Minibinder variants against N-alpha-acetyltransferase 40

The starting design is an 88-residue helical minibinder set against N-alpha-acetyltransferase 40 from Bdelloidea, possibly a single domain of it. All structures and binding effects here are inferred by computation, not measured.

Target: MKKSRKLVEHAKHLSSSDLYNFILHSNKYIPNNYQIKIYHARELSNEYQKQIIELFEMNMKILYEQSNDGYNFDEKQNELFSNQSRYLLILSSNNLLLAFAHFRFDIDYGSRVLYLYELQVNKNYQGQGLGQWIVEQMKLFCQKTQMLKIILTVYKINKKAIDFYMKKCQFEIDITDPSDEHVDYIILSFTL

Starting design: MDIRYKRAIKAAKETLKELIKKSKNPELIESLKDLKENGTKSELELADFYIRYLQGKTNNTEKLKKLKENFPEMFDEIEAILEEAMKE

A model of the two together, with the target as the first chain:
């Protein structure tokens, strides 16, 4: 417990440049010479915040409306731009947001984790490996920060996302998953 | 997206507020307030599950077994507080 808290606090204090440098030193290429940017949520410009919200809503708003939670814009905006939120953005040469990850370093059931809050890819740019590339960077970040796993939740109706994580990214059902047919989500993780 | 914690935290805090109002035990009130105000996301999710289990609103014994086996210290602490509170 004390070791996990210290490692998570160290990871939280890494700068955006520190995380970016992990990617540079890994020699992993992004397709098509797109731009990669790493931000704390507080470093996001108003324009990037707007594009993040728009991409999230385009991909997810209907799924939230179909869920037991519904969609609450103010709550989602507060979650997306919390002072604990970290971002990896993939941008076109014209600064169009093509994909993003919202992630946090955290303690989850006593374990040190990278919690992947969002992974969104613009529908016109899907099928190019952007989502998988982002997940590989999340795994790299976990390796460099000694996190035990990547963990996320996904609505059961979102079959495309479930197939992506389980079949393409080798995620499994997490031990903390409710295992309850009446719950409309599952919890997936990748253990390092 | 943090689906599980949003629902669980809201539900747990509402029930803990009611248990605090009902309790006549000052030590238990202090423990319930500490859980409500200072509980981690995981502790509040576990509390929500166990409250519903004690209320008979779920019979998910598989989840109960997993929580006891994999997170015994957290589970035992939450169990002690909630079993005493729900007895009142």
């Amino acid at each position: 417990m004390k070791k996990s808290r210290k490692l998570v606090e160290h990871a939280k204090h890494l700068s955006s440049s520190d995380l970016y440098n992990f990617i540079l030193h890994s020699n992993k290429y992004i397709p098509n010479n797109y731009q990669i940017k790493i931000y704390h949520a507080r470093e996001l410009s108003n324009e990037y915040q707007k594009q993040i919200i728009e991409l999230f809503e385009m991909n997810m708003k209907i799924l939230y409306e179909q869920s037991n939670d519904g969609y609450n814009f103010d709550e989602k905006q507060n979650e997306l731009f919390s002072n604990q939120s970290r971002y990896l953005l993939i941008l076109s040469s014209n600064n169009l947001l093509l994909a993003f990850a919202h992630f946090r370093f955290d303690i989850d059931y006593g374990s040190r984790v990278l919690y992947l809050y969002e992974l969104q890819v613009n529908k016109n740019y899907q099928g190019q490996g952007l989502g998988q590339w982002i997940v590989e960077q999340m795994k790299l970040f976990c390796q460099k920060t000694q996190m035990l796993k990547i963990i996320l939740t996904v609505y059961k109706i979102n079959k495309k996302a479930i197939d992506f994580y389980m079949k393409k990214c080798q995620f499994e059902i997490d031990i903390t998953d409710p295992s309850d047919e009446h719950v409309d989500y599952i919890i997936l993780s990748f253990t390092l | 997206m943090d689906i599980r914690y949003k629902r669980a935290i809201k539900a747990a805090k509402e029930t803990l507020k009611e248990l605090i109002k009902k309790s006549k035990n000052p030590e238990l009130i202090e423990s319930l307030k500490d859980l409500k105000e200072n509980g981690t996301k995981s502790e509040l999710e576990l509390a929500d599950f166990y409250i519903r289990y004690l209320q008979g609103k779920t019979n998910n014994t598989e989840k109960l077994k997993k929580l006891k086996e994999n997170f015994p210290e957290m589970f035992d602490e939450i169990e002690a507080i909630l079993e005493e509170a729900m007895k009142e």

The binder's M1, D2 and I3 lie among target Y64, Y115, Y117, Y155 and Y185. In helix 1, R4 pairs with target D108, and R7 with target D69 and D184. Binder S42, E45, L67, F71 and M74 surround target Y109, while helix 4 follows the target loop from I175 to S179. This design is the first reference, and each variant is made from the current reference and compared with it.

1. The swap is R to Y at position 4, where arginine pairs with target D108, hydrogen-bonds to T176 and rests on Y185 and I187. The predicted effect is negative. No reliable pose emerges, but a rigid, neutral ring probably cannot reproduce arginine's polar contacts.

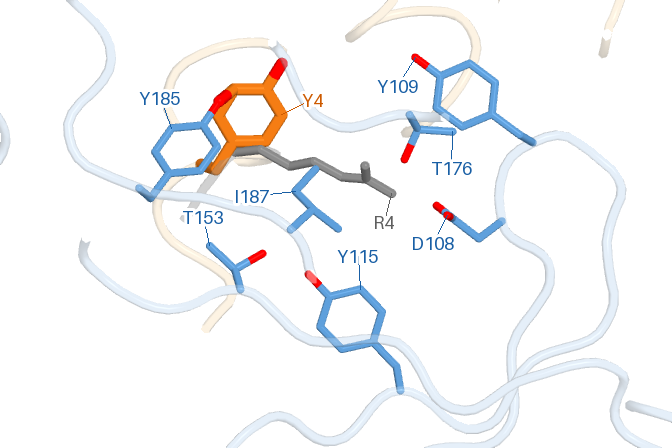
R to Y at position 4 near target D108, T176 and Y185, with the old side chain gray, the new orange and target residues blue. These views use one predicted model apiece and draw its polar contacts as dashes; only those that persist from model to model count as bonds in the text.

2. E to H at position 45 changes a helix 3 residue that lies against target Y109 and hydrogen-bonds to it. The swap is predicted to be tolerated, without gain, and the reference stays. Histidine makes both contacts, suggesting that they matter more than the negative charge.

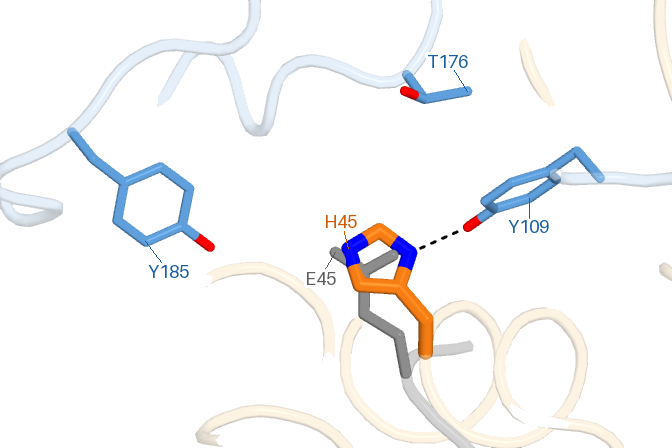
E to H at position 45, with target Y109, T176 and Y185.

3. This variant combines R to Q at position 4 with R to K at position 7. The arginines form salt bridges with target D108 and with target D69 and D184, respectively. The pair is predicted to be severely damaging. The binder's placement becomes uncertain, and neither swap can be singled out.

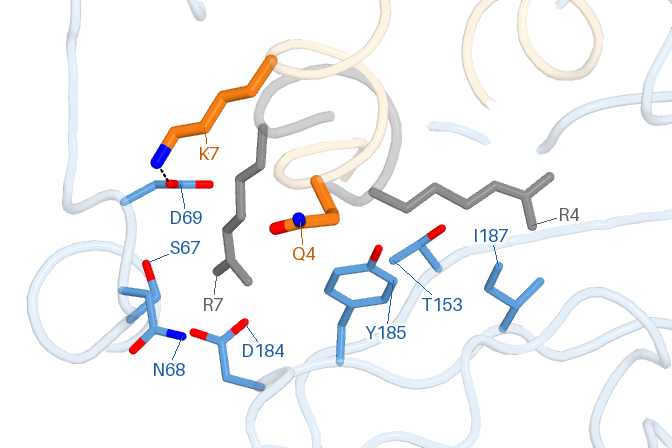
R to Q at position 4 and R to K at position 7, with target D69, D184 and Y185.

4. F to Q at position 71 replaces a loop residue resting on target Y109 and T176. The predicted effect is negative. No dependable pose results, though polar glutamine plausibly covers this patch less well than an aromatic ring.

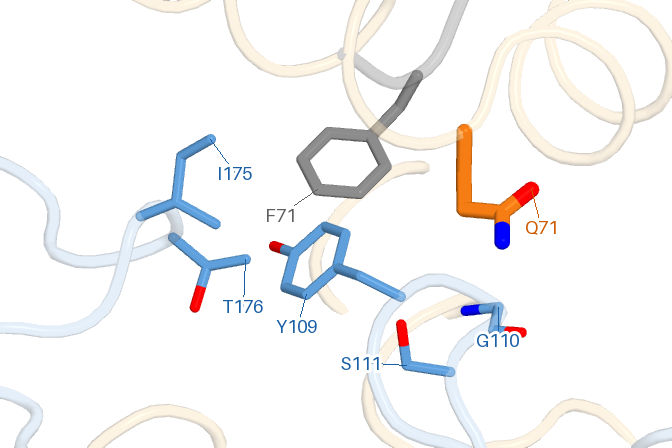
F to Q at position 71, beside target Y109, I175 and T176.

5. I to H at position 3 accompanies R to Y at position 4. I3 touches target T153, Y155 and Y185, while R4 reaches target D108 and T176. Together the swaps are predicted to be damaging. The new contacts cannot be assigned, and since the tyrosine is unfavorable alone, histidine's share is unclear.

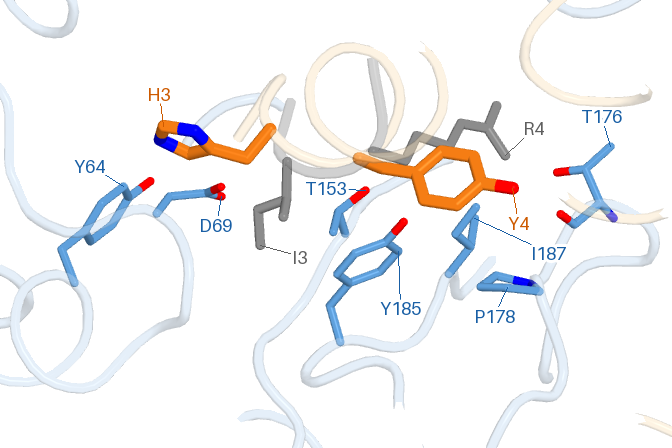
I to H at position 3 and R to Y at position 4, with target Y64, T153 and Y185.

6. In helix 3, K to P at position 41 removes a lysine that hydrogen-bonds to target Y117 and sits near target R104. The predicted effect is positive, and this variant becomes the reference. Proline has no steady partner, so relief of repulsion between positive charges is a likely reason. The binder's tip also readjusts: D2 gains a hydrogen bond to target T153, while M1 loses its contacts with target Y64, Y117 and T153.

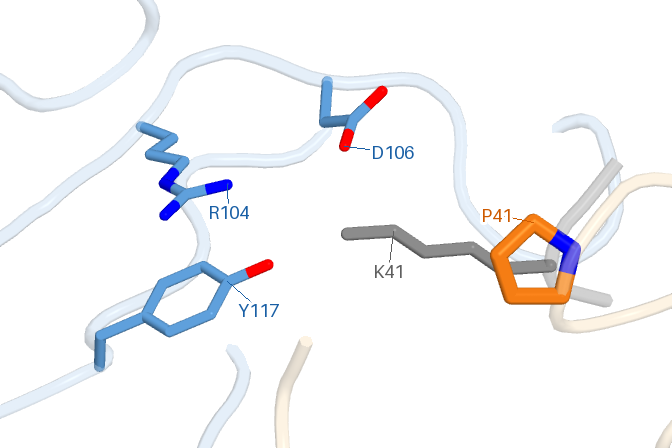
K to P at position 41, near target R104, D106 and Y117.

7. D to P at position 2 comes with D to N at position 48. D2 lies against target Y115 and Y117 and hydrogen-bonds to T153, whereas D48, in helix 3, has no lasting contact. The pair is predicted to be advantageous, and both swaps enter the reference. P2 stays on the tyrosines, N48 remains unengaged, and the backbone of M1 bonds to target E79. Proline's nonpolar ring may suit the aromatic surface better than a carboxylate, but neither swap is tested alone.

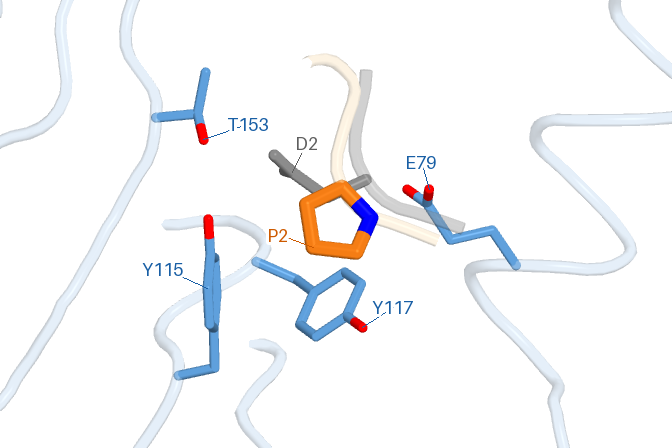
D to P at position 2, with target E79, Y115, Y117 and T153.

8. R to S at position 7 shortens a side chain that bridges target D69 and D184 and leans on Y185. The predicted effect is negative. Serine holds no steady contact, probably lacking both the reach and the charge for these aspartates.

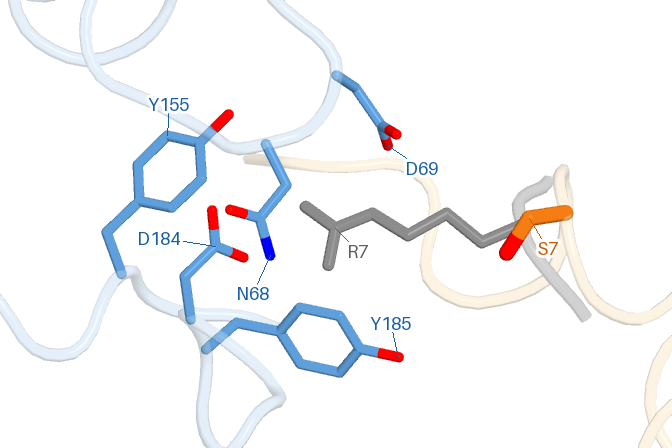
R to S at position 7, with target D69, D184 and Y185.

9. R to K at position 7 alters the same bridge to target D69 and D184. This swap is predicted to be damaging. Lysine rests against target N68 and D69 but forms neither salt bridge, so arginine's broad guanidinium group seems to matter beyond its charge.

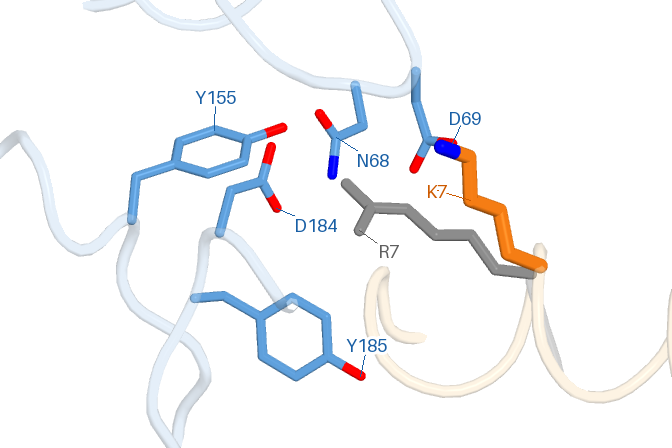
R to K at position 7, with target N68, D69 and D184.

10. In helix 4, K to W at position 66 replaces a lysine that only grazes target I175 and S179. The predicted effect is negative. Tryptophan settles on target I175 and T176, but hydrogen bonds from M1 to target E79 and from N60 to target S179 disappear. Its bulk may disturb how the binder sits.

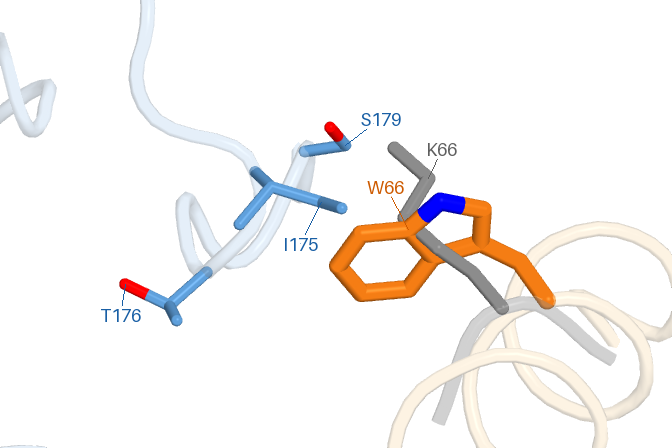
K to W at position 66, beside target I175, T176 and S179.

11. K to R at position 63 changes a helix 4 lysine that bonds to the backbone of target T176 and D177 and touches P178. The swap is predicted to be advantageous and joins the reference. Arginine keeps only the P178 contact, while binder N60 gains a hydrogen bond to that proline's backbone. The loop may fit better, though the contacts do not clearly explain the gain.

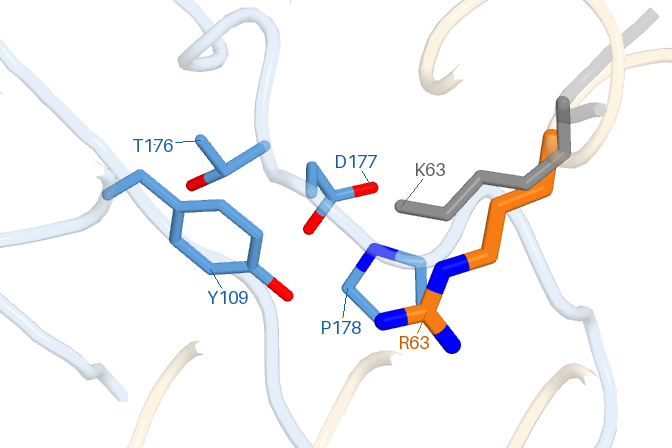
K to R at position 63, with target T176, D177 and P178.

12. The swap is R to P at position 4, where arginine now bonds to the backbone and side chain of target T176 and lies over Y185 and I187. The predicted effect is strongly negative. No trustworthy pose is found. Proline cannot donate those hydrogen bonds and may also distort helix 1.

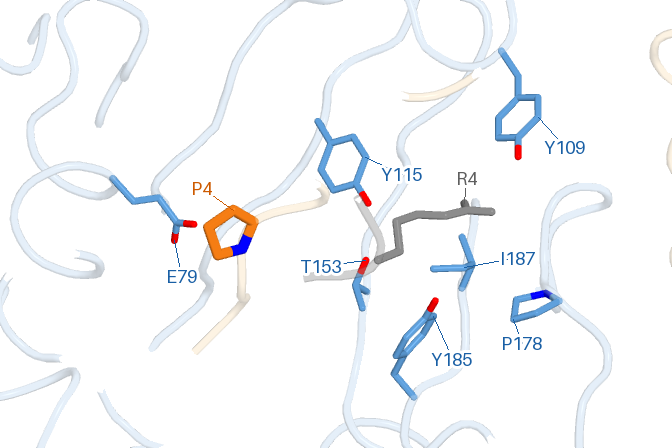
R to P at position 4, overlaid on the earlier design's pose, with target Y115, Y185 and I187.

13. E to G at position 45 removes a side chain that rests on target Y109 and hydrogen-bonds to it. This is predicted to be highly damaging. Glycine scarcely reaches the ring and may loosen helix 3. Given the tolerated histidine, the position seems to need a sizeable hydrogen-bonding side chain.

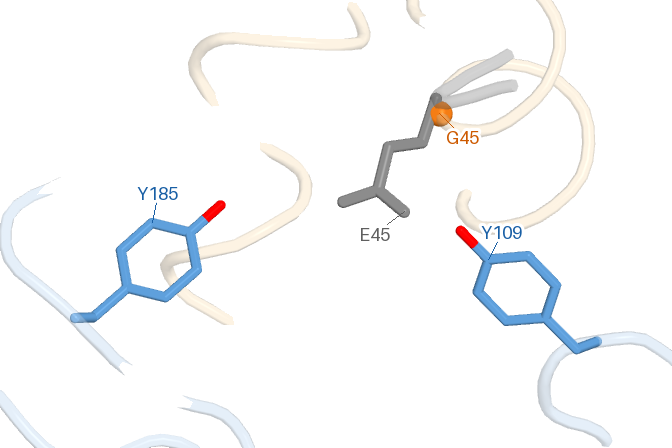
E to G at position 45, with target Y109 and Y185.

14. I to K at position 3 is paired with R to K at position 4. I3 now sits on target Y64 and Y155, and R4 on target T176, Y185 and I187. The predicted effect is negative. K3 merely brushes the target, K4 pairs with target D108, and the binder shifts, taking P2 off target Y115 and Y117. Lost nonpolar packing and lost hydrogen bonds may both contribute.

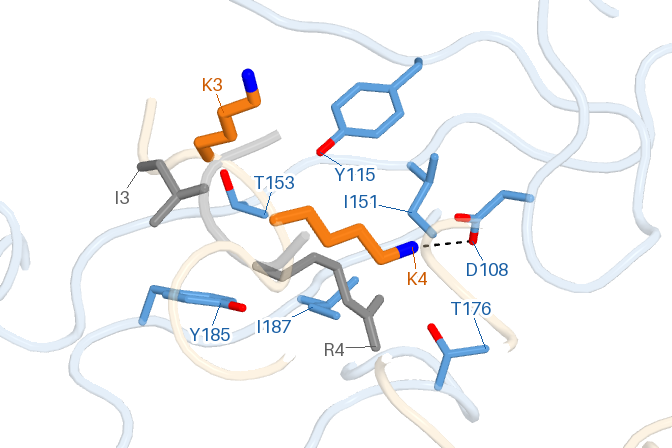
I to K at position 3 and R to K at position 4, with target D108, Y115 and Y185.

15. L to K at position 46 changes a helix 3 leucine at the very edge of target Y109. The swap is predicted to be severely damaging. Lysine moves against the ring, and binder M74 loses its contact there. A charge probably disrupts the nonpolar packing around this tyrosine.

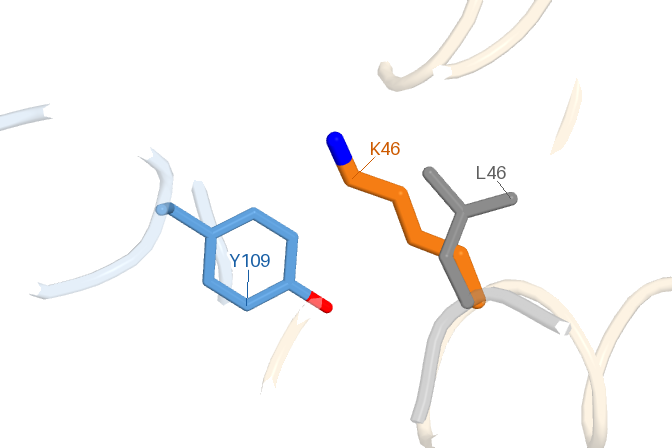
L to K at position 46, beside target Y109.

16. Q to N at position 55 shortens a helix 3 residue with no stable target contact. The predicted effect is neutral, and the reference is unchanged. Asparagine also finds no partner, as expected away from the interface.

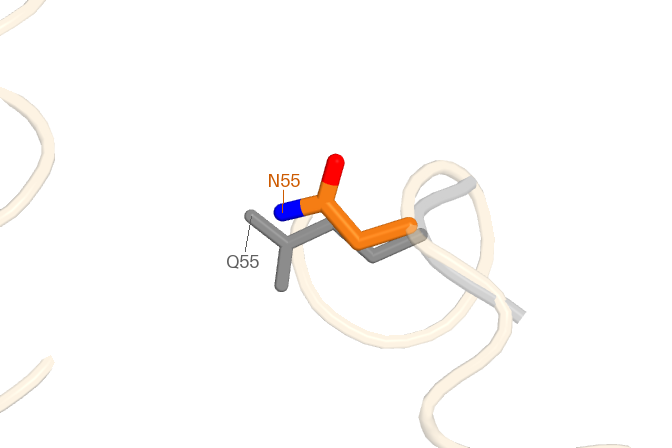
Q to N at position 55, with no target residue near enough to draw.

17. K to R at position 6 comes with N to K at position 60. K6 skims target E75, and the loop residue N60 bonds to the backbone of target P178 and S179. The combination is predicted to be damaging. R6 forms salt bridges with target E75 and E79, and K60 with target E181. These may not repay the lost backbone bonds, but the two effects cannot be separated.

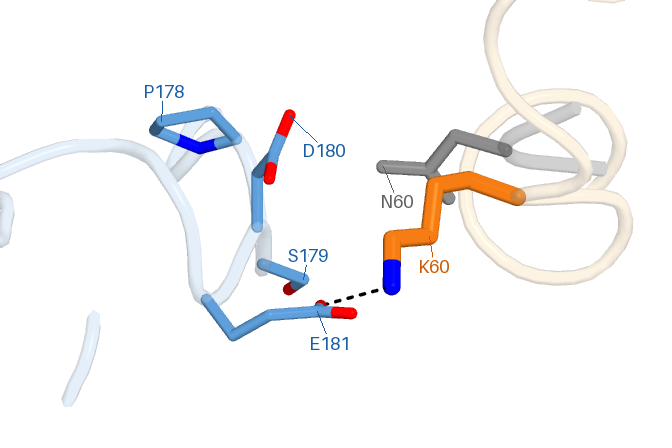
N to K at position 60, with target P178, S179, D180 and E181.

18. R to K at position 4 is made alone, replacing the arginine held by target T176, Y185 and I187. The predicted effect is strongly negative. Lysine pairs with target D108 and touches Y115, Y185 and I187, but gives up T176. Arginine's shape and multiple hydrogen-bond donors therefore appear more important than charge alone.

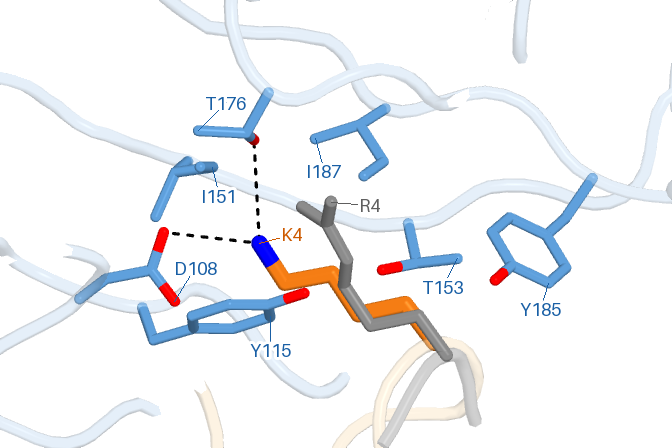
R to K at position 4, with target D108, T176, Y185 and I187.

The best design overall is variant 11, which carries P2, P41, N48 and R63. Its predicted effect relative to the start is strongly positive, and its interface is modelled with confidence.

Final design: MPIRYKRAIKAAKETLKELIKKSKNPELIESLKDLKENGTPSELELANFYIRYLQGKTNNTERLKKLKENFPEMFDEIEAILEEAMKE

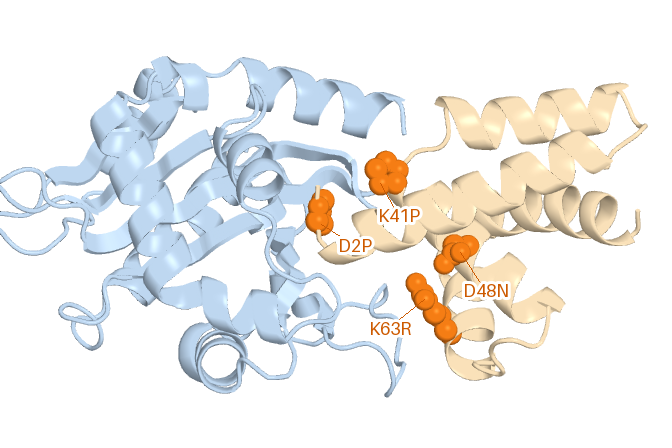
The whole final complex, with the target pale blue, the binder pale orange and side chains that differ from the start as orange spheres.

The predictions favor a binder anchored by two arginines in helix 1: R4 against target T176, Y185 and I187, and R7 between target D69 and D184. Lysine substitutes for neither. Nonpolar P2 and I3 fit the nearby target tyrosines, although that evidence comes from paired swaps. Around target Y109, the predictions prefer aromatic F71, nonpolar L46 and a residue at position 45 that both packs and hydrogen-bonds, such as glutamate or histidine. Binder N60 and R63 suit the target loop around P178. The things to avoid are a positive charge near target R104, glycine at position 45, lysine at position 46, tryptophan at position 66, and new salt bridges that come at the cost of hydrogen bonds to that loop.